Mutations in a nanobody designed against a DUF5615 domain-containing protein

Target, a DUF5615 domain-containing protein from Chloroflexota: MAAVTTRLYIALYTDADVNGKLASQIRKHGYDAVSAYEVGNAGFDDGQQIEYAIQQERAILTHNAQDFEPLYEKYWNEGREHWGIIISDQMPIGEMLRRLLRLLDSVDSGEMRNGLRHLGEFK

Starting nanobody, numbered sequentially along the chain: QVQLQESGGGLVQPGGSLRLSCAASGFDFKYYLMSWVRQAPGEGREWVSSITFTGIVTYYADSVKGRFTIARDNVKNTLYLLMDSLKSDDTAVYYCARTDSVRGPYASWGQGTQVTVSS

Computed backbone of the complex, before any changes:
């Protein structure tokens, strides 16, 4: 069996409910991000979105706490690993970008692994 | 400064009930997972319960499941633990904790509130 080396920095996947331009703005700042729109996943349900993020070794960013908090619980109870779930309130894209850059700079991929964080803490 | 202040502990008979409160200040409470942890005399700390940002999902240790209820009020910045059907094994100092994950590690702790269950 070969071990997969985890990236030091979080690689991000933005859910379809997140502004589709956010991922490209994050990439302009040197971080790894893709959006559901960019990869043709805008029609995926929440379970499909998180499964895709897991397959791509990416943390998922979403505005949908109501559906993703129970998904986090499901994965926690099943012992199923994921690369992390980041919840965000709706906010202007500039503020969201600023908070995401703080998160990406201060939380490494290991710390985010199997975690649940709220973007609001990164003001 | 992050501050967590527990209250509501006391002496209660077996089968009794208590409501613990934890007043939070110095941080934006609604953005953090919150937990209750307890420490019985001569023992290490034992995780009791956790609650997600919105309060939609709650977690309980097997030893308290069905008897304890965790809740939060994000307007009042207060965490609660409603304890019913108390047993002598529930005697402990109860701590409110802020955390980045359901079972720790815990970054901030309160001073604790003593719960004593005895006849």
């Amino acid at each position: 069996m070969a071990a997969v080396t985890t990236r030091l920095y979080i690689a991000l996947y933005t859910d379809a409910d997140v502004n589709g331009k956010l991922a490209s703005q994050i990439r302009k700042h040197g971080y790894d991000a893709v959006s559901a729109y960019e990869v043709g996943n805008a029609g995926f349900d929440d379970g499909q979105q998180i499964e895709y993020a897991i397959q791509q070794e990416r943390a998922i960013l979403t505005h949908n706490a109501q559906d993703f908090e129970p998904l986090y619980e499901k994965y926690w109870n099943e012992g199923r690993e994921h690369w992390g779930i980041i919840i965000s309130d709706q906010m202007p894209i500039g503020e969201m970008l600023r908070r995401l850059l703080r998160l990406l700079d201060s939380v490494d991929s290991g710390e985010m692994r199997n975690g649940l964080r709220h973007l609001g803490e990164f003001k | 400064q992050v501050q967590l202040q527990e209250s509501g502990g006391g002496l209660v008979q077996p089968g009794g009930s208590l409501r613990l409160s934890c007043a939070a200040s110095g941080f934006d409470f609604k953005y953090y997972l919150m937990s209750w942890v307890r420490q019985a005399p001569g023992e290490g700390r034992e995780w009791v319960s956790s609650i997600t940002f919105t309060g939609i999902v709650t977690y309980y240790a097997d030893s308290v499941k069905g008897r304890f209820t965790i809740a939060r009020d994000n307007v009042k910045n207060t965490l609660y633990l409603l304890m019913d059907s108390l047993k002598s094994d529930d005697t402990a100092v109860y701590y409110c904790a802020r955390t980045d994950s359901v079972r720790g590690p815990y970054a901030s702790w309160g001073q604790g509130t003593q719960v004593t269950v005895s006849s």

All structures and outcomes below came from computational prediction, and none was measured in an assay.

1. The S101Y mutant ranked lower than the starting nanobody, which remained the parent sequence. Ser101 in CDR3 had made no consistent contact, whereas tyrosine hydrogen-bonded to the backbone of target Glu111 and lay against target Gly115. These added contacts did not explain the decline.

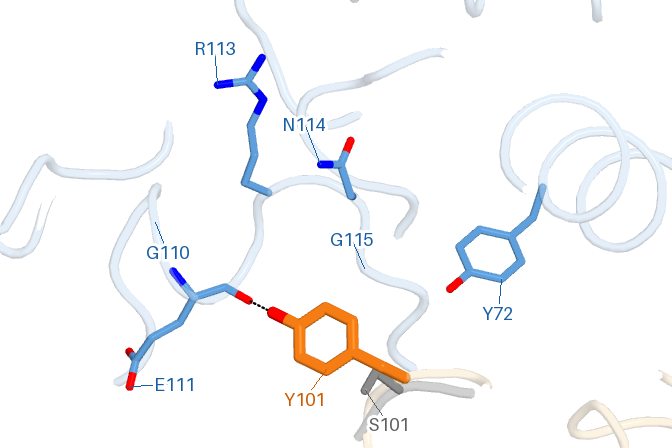
S101Y, with the old side chain in gray, the new one in orange and target residues, including Glu111, Asn114 and Gly115, in blue. Throughout, dashed lines are the polar contacts of just the one model drawn; the text goes by what most predictions agree on, which may be fewer bonds.

2. Together, L33F, T52S and V102I were predicted to weaken binding and were not kept. In CDR1, Leu33 had only grazed target Leu116, while phenylalanine packed against it and target Tyr72. Ser52 in CDR2 preserved threonine's hydrogen bond to target Glu69 but, lacking the methyl group, lost the packing there. Ile102 in CDR3 met target Tyr72 and Trp76 as valine had. The individual effects could not be separated.

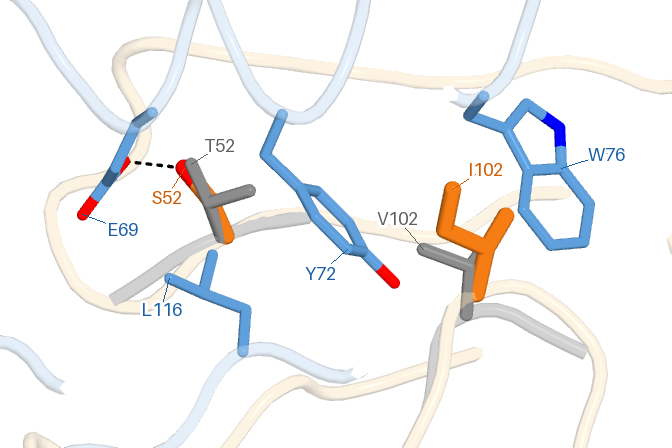
V102I and T52S beside target Glu69, Tyr72, Trp76 and Leu116.

3. The mutant carrying Y31H and F53N ranked far lower and was discarded. In the parent sequence, Tyr31 of CDR1 rested on target His118, Gly120 and Glu121, and Phe53 of CDR2 covered target Ile87, Leu116, Arg117 and His118. The mutant could not be placed reliably on the target, possibly because smaller, more polar side chains gave up too much of this packing.

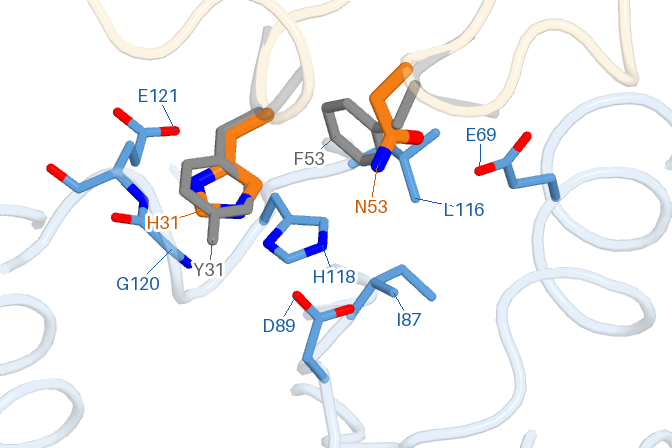
F53N and Y31H, overlaid on the parent's pose, near target Ile87, Leu116, His118 and Glu121.

4. Combining Y32N with T52H left the ranking about the same, and the parent sequence was retained. Asn32 in CDR1 lost most of tyrosine's contact with target Glu121. His52 kept threonine's interactions with target Glu69 and also reached Tyr72 and Leu116. Elsewhere, binder Trp47 met target Trp76, and backbone hydrogen bonds joined binder Asp100 to target Leu116 and binder Val102 to target Tyr72. These gains may have been offset as binder Phe53 left target Ile87 and binder Thr54 lost its hydrogen bond and packing with target Glu69.

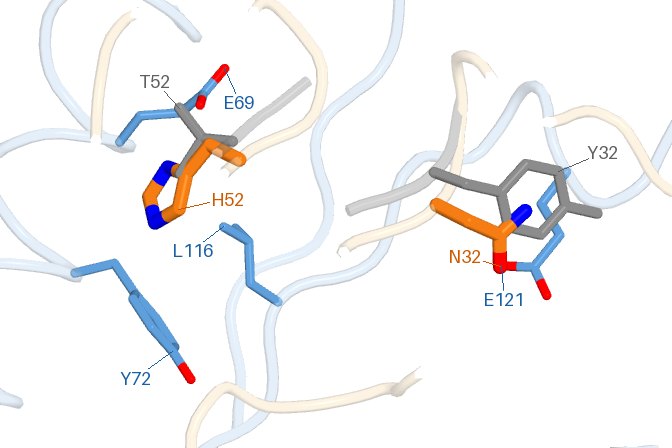
T52H and Y32N with target Glu69, Tyr72, Leu116 and Glu121.

5. On its own, L33F ranked lower and was not carried forward. As in mutant 2, the ring replaced leucine's marginal contact with packing against target Tyr72 and Leu116. More contact was therefore not sufficient, and a rigid aromatic side chain may have been too bulky for this site.

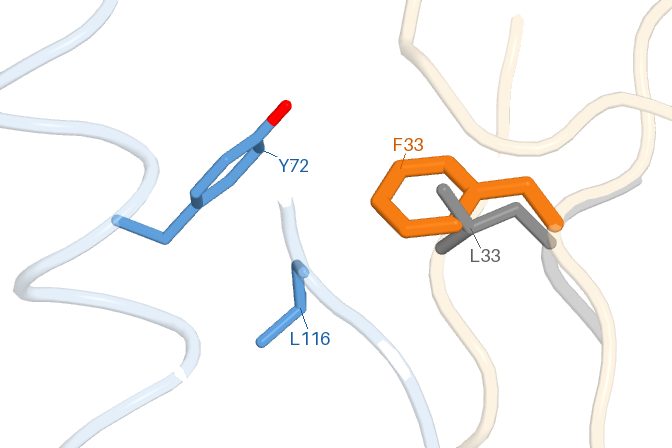
L33F next to target Tyr72 and Leu116.

6. F53L, Y59F and S101Y were jointly predicted to strengthen binding, and this mutant became the parent sequence. Leu53 kept phenylalanine's contacts with target Leu116 and His118 but not Ile87 or Arg117. Phe59 in CDR2, lacking tyrosine's hydroxyl, added target Tyr72 to the existing contacts with Glu73 and Trp76. Unlike serine, Tyr101 hydrogen-bonded to the target's Glu111 backbone and lay along Asn114 and Gly115. Target Leu116 also gained packing from binder Thr52 and a backbone-to-backbone hydrogen bond with binder Asp100. Since S101Y alone had ranked lower, the gain apparently required one or both CDR2 mutations.

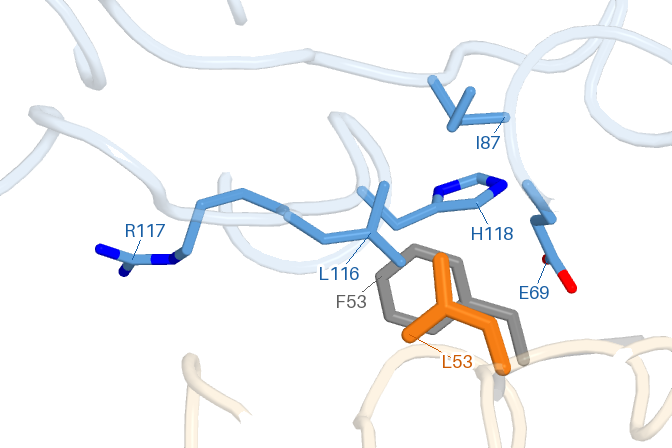
F53L among target Ile87, Leu116, Arg117 and His118.

7. The R103I mutant ranked higher and became the new parent sequence. Both arginine and isoleucine at this CDR3 position packed against target Trp76, and binder Leu33 now settled against target Leu116. A compact, uncharged side chain may have suited the indole ring's surroundings better than a long, flexible, charged one.

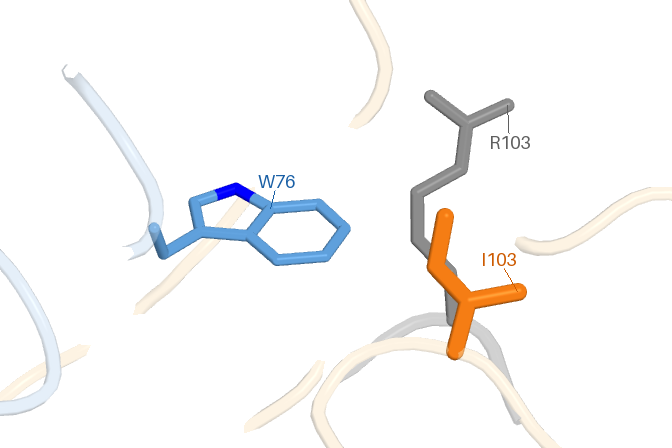
R103I beside target Trp76.

8. L33I made no appreciable difference to the ranking and was not adopted. Isoleucine retained leucine's packing against target Leu116 and extended it to Tyr72, while binder Tyr31 picked up target Glu121. The site appeared to accept either aliphatic isomer.

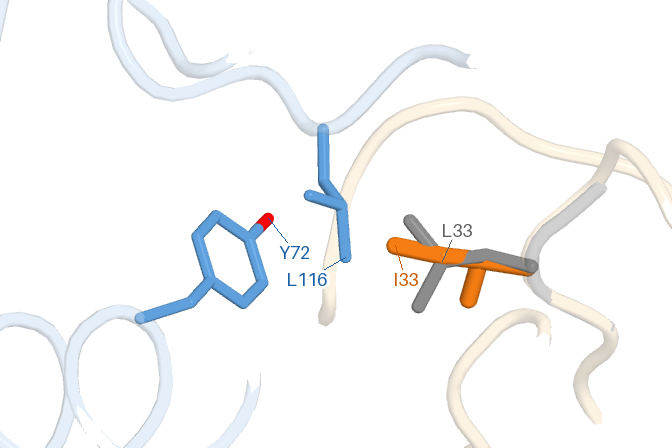
L33I with target Tyr72 and Leu116.

9. With D28W, Y32N and Y101W, predicted binding weakened greatly, so the parent sequence stood. Trp28 in CDR1 touched target Lys123 but could not reproduce aspartate's salt bridge to it. Asn32 again scarcely reached target Glu121, where tyrosine had packed. Trp101 still covered target Asn114 and Gly115 but lost the hydrogen bond to Glu111, and binder Leu33 slipped off target Leu116. The lost polar interactions were a plausible cause, although no mutation was isolated.

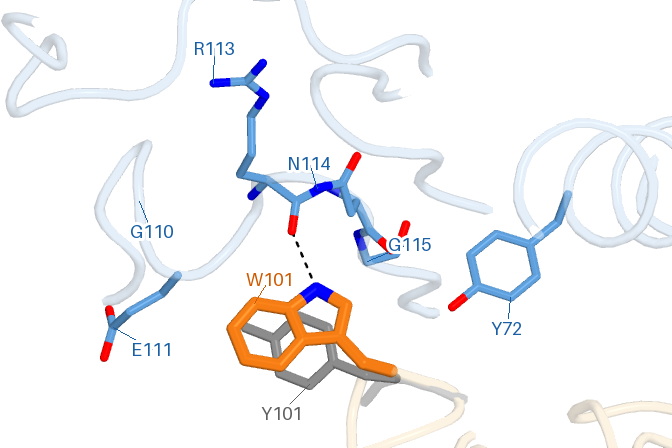
Y101W near target Glu111, Asn114 and Gly115.

10. The pair L33W and F59I ranked far below the parent sequence and was dropped. Binder Leu33 had contacted target Leu116, and binder Phe59 had lain on the target helix at Tyr72, Glu73 and Trp76. No dependable complex was predicted for the mutant. Crowding at position 33, loss of the ring at 59, or both could have been responsible.

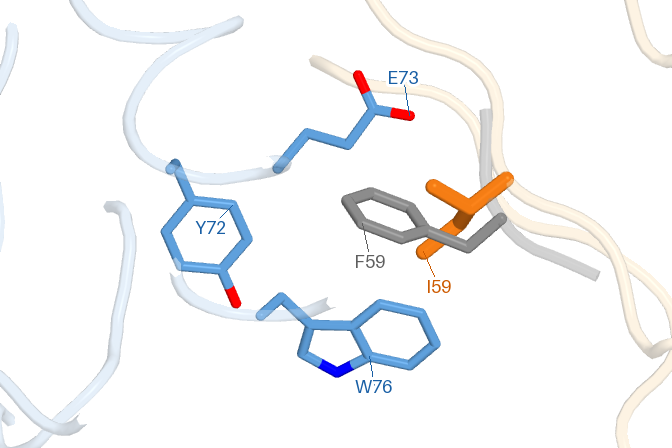
F59I beside target Tyr72, Glu73 and Trp76.

11. Y106F was predicted to weaken binding sharply and was not kept. Neither residue at this CDR3 position touched the target consistently, and the only contact lost was between binder Leu33 and target Leu116. That hardly explained so large a fall, although the hydroxyl may have helped to hold the loop in shape.

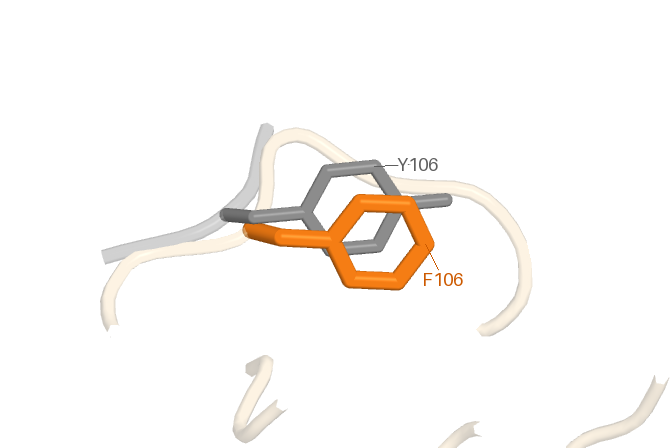
Y106F, with no target residue close enough to be drawn.

12. A mutant with F59T and Y101A ranked far lower and was set aside. It lacked the ring that had covered target Tyr72, Glu73 and Trp76, as well as the phenol that had reached target Glu111, Asn114 and Gly115. Its position on the target was uncertain, perhaps because the short replacements could span neither surface.

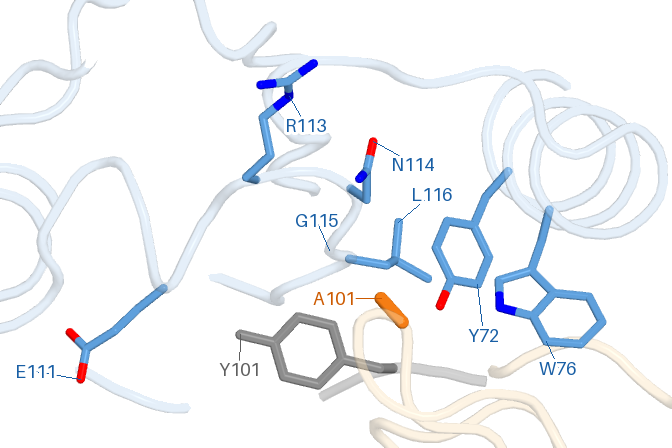
Y101A with target Glu111, Asn114 and Gly115.

13. Introducing L33I, G55L and Y101F lowered the ranking greatly, and none was retained. The complex could not be modelled with confidence. Leucine added bulk in CDR2 where Gly55 had just brushed target Glu69, and Phe101 lacked the hydroxyl needed to bond to the target's Glu111 backbone. Because L33I, beside target Leu116, had been neutral alone, one or both of the other mutations were the likelier cause.

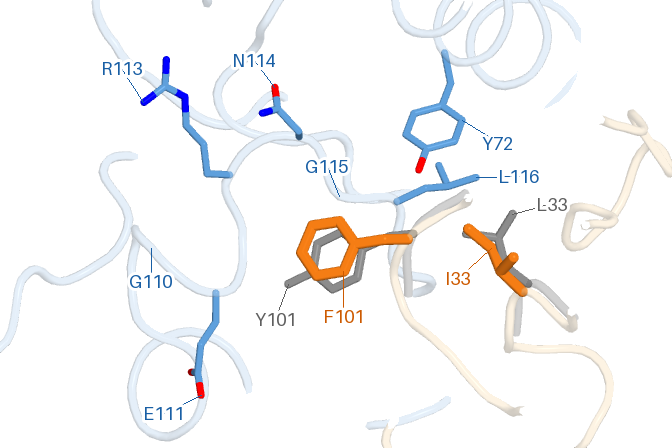
Y101F and L33I near target Tyr72, Glu111, Gly115 and Leu116.

14. The reversion Y101S ranked far lower, so tyrosine stayed. Serine lost the hydrogen bond to target Glu111 and only skimmed target Tyr72, Asn114 and Gly115, although binder Leu33 gained contact with that same Tyr72. Tyrosine's reach and hydroxyl thus seemed important in this parent sequence. The contrast with mutant 1 showed that its value depended on the rest of the binder.

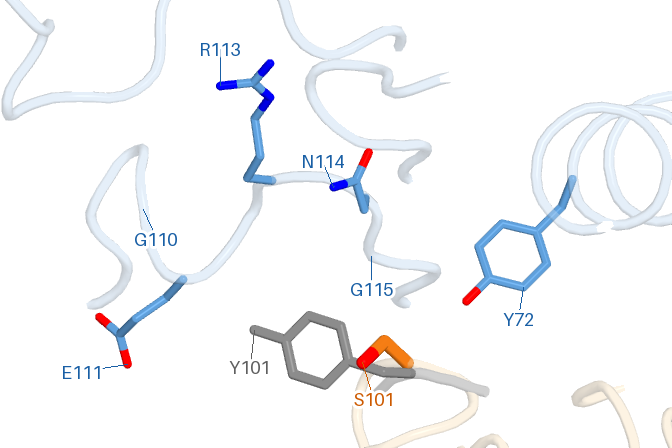
Y101S beside target Tyr72, Glu111, Asn114 and Gly115.

15. T52Y, L53R and I56Y, all in CDR2, were predicted to weaken binding substantially and were discarded. Binder Thr52 had hydrogen-bonded to target Glu69 and touched Leu116, binder Leu53 had packed against target Leu116 and His118, and binder Ile56 had lightly contacted target Gln66, Glu69 and Pro70. No reliable arrangement emerged for the mutant. The larger side chains may have crowded the interface, or arginine's charge may have been ill suited to a largely nonpolar patch.

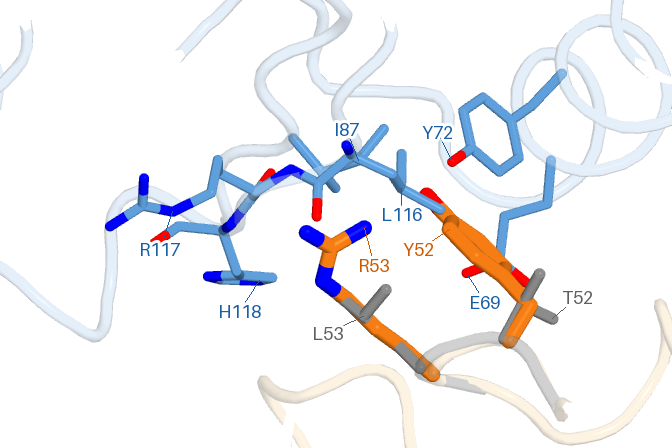
T52Y and L53R, overlaid on the parent's pose, near target Glu69, Leu116, Arg117 and His118.

16. The combination of L33I and D100H ranked higher and became the parent sequence. As in mutant 8, Ile33 contacted target Tyr72 as well as Leu116, and binder Tyr31 gained target Glu121. His100 in CDR3 kept aspartate's backbone hydrogen bond with target Leu116 and its packing against Arg117, while a hydrogen bond replaced the salt bridge to that arginine. A negative charge near target Glu121 was also removed. Since L33I alone had been neutral, the gain pointed to D100H, possibly in concert with Ile33, and relief of charge repulsion was a plausible reason.

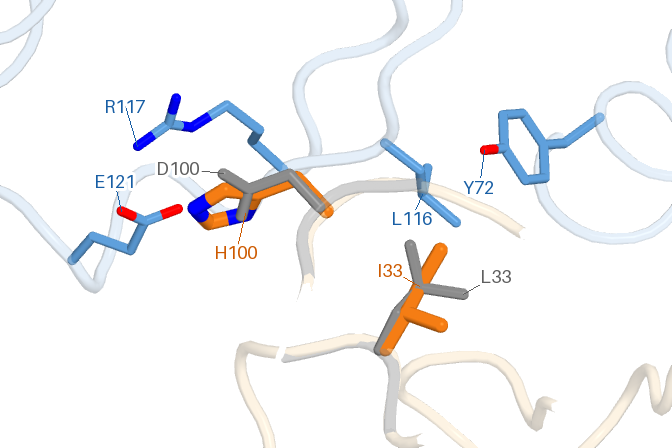
D100H and L33I with target Tyr72, Leu116, Arg117 and Glu121.

17. Y31Q ranked below the parent sequence and was not adopted. Glutamine kept tyrosine's contacts with target His118 and Gly120 but exchanged packing against Glu121 for a hydrogen bond to its backbone. The salt bridge between binder Asp28 and target Lys123 also disappeared. The new bond apparently did not make up for these losses.

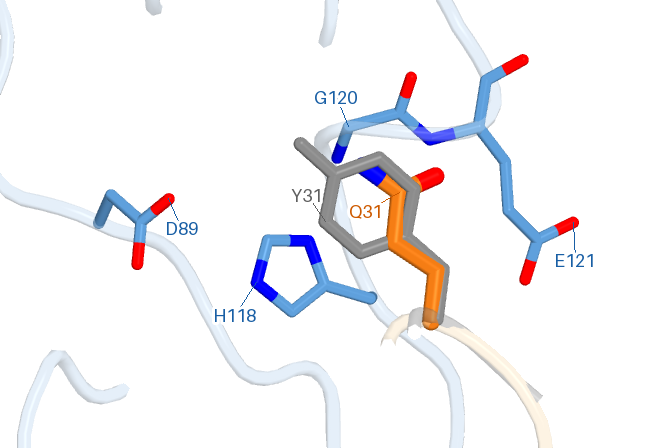
Y31Q beside target His118, Gly120 and Glu121.

The best design overall was mutant 16, which carried L33I, F53L, Y59F, D100H, S101Y and R103I. It ranked far higher than the starting nanobody, and its interface was predicted with confidence.

Final nanobody: QVQLQESGGGLVQPGGSLRLSCAASGFDFKYYIMSWVRQAPGEGREWVSSITLTGIVTFYADSVKGRFTIARDNVKNTLYLLMDSLKSDDTAVYYCARTHYVIGPYASWGQGTQVTVSS

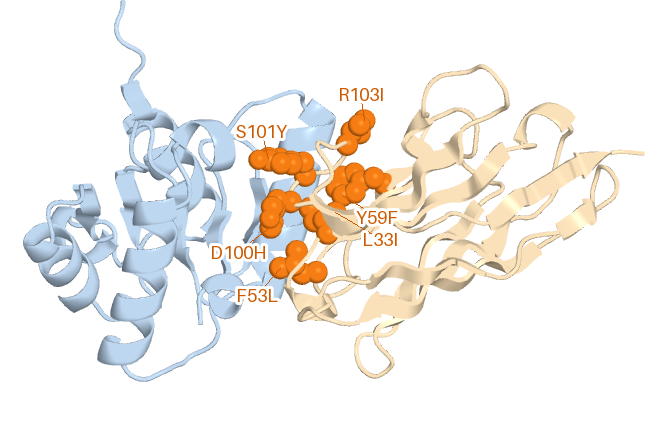
The final complex, with the target in pale blue, the nanobody in pale orange and side chains that differ from the start as orange spheres.

Overall, the predictions favored a binder that covered both the target helix around Glu69 to Trp76 and the strand from Gly115 to His118. On the helix, binder Thr52 and Thr54 supplied hydrogen bonds to target Glu69, while nonpolar binder residues Ile56, Val57, Phe59, Val102 and Ile103 lined the surface from target Gln66 to Trp76. On the strand, the favored binder had medium-sized aliphatic residues at 33 and 53 against target Leu116, and histidine rather than aspartate at 100. At the flanks, binder Tyr101 bonded to the target's Glu111 backbone, binder Tyr31 and Tyr32 packed against target Glu121, and binder Asp28 paired with target Lys123.

The predictions disfavored an aromatic residue at binder position 33, glutamine at 31, removal of the Tyr106 hydroxyl and, once Leu53, Phe59 and Ile103 were present, loss of Tyr101. Polar residues at 53, nonaromatic residues at 59 and added bulk at 55 or 56 also appeared in mutants that ranked far lower, but only alongside other mutations, so the case for avoiding them was less certain.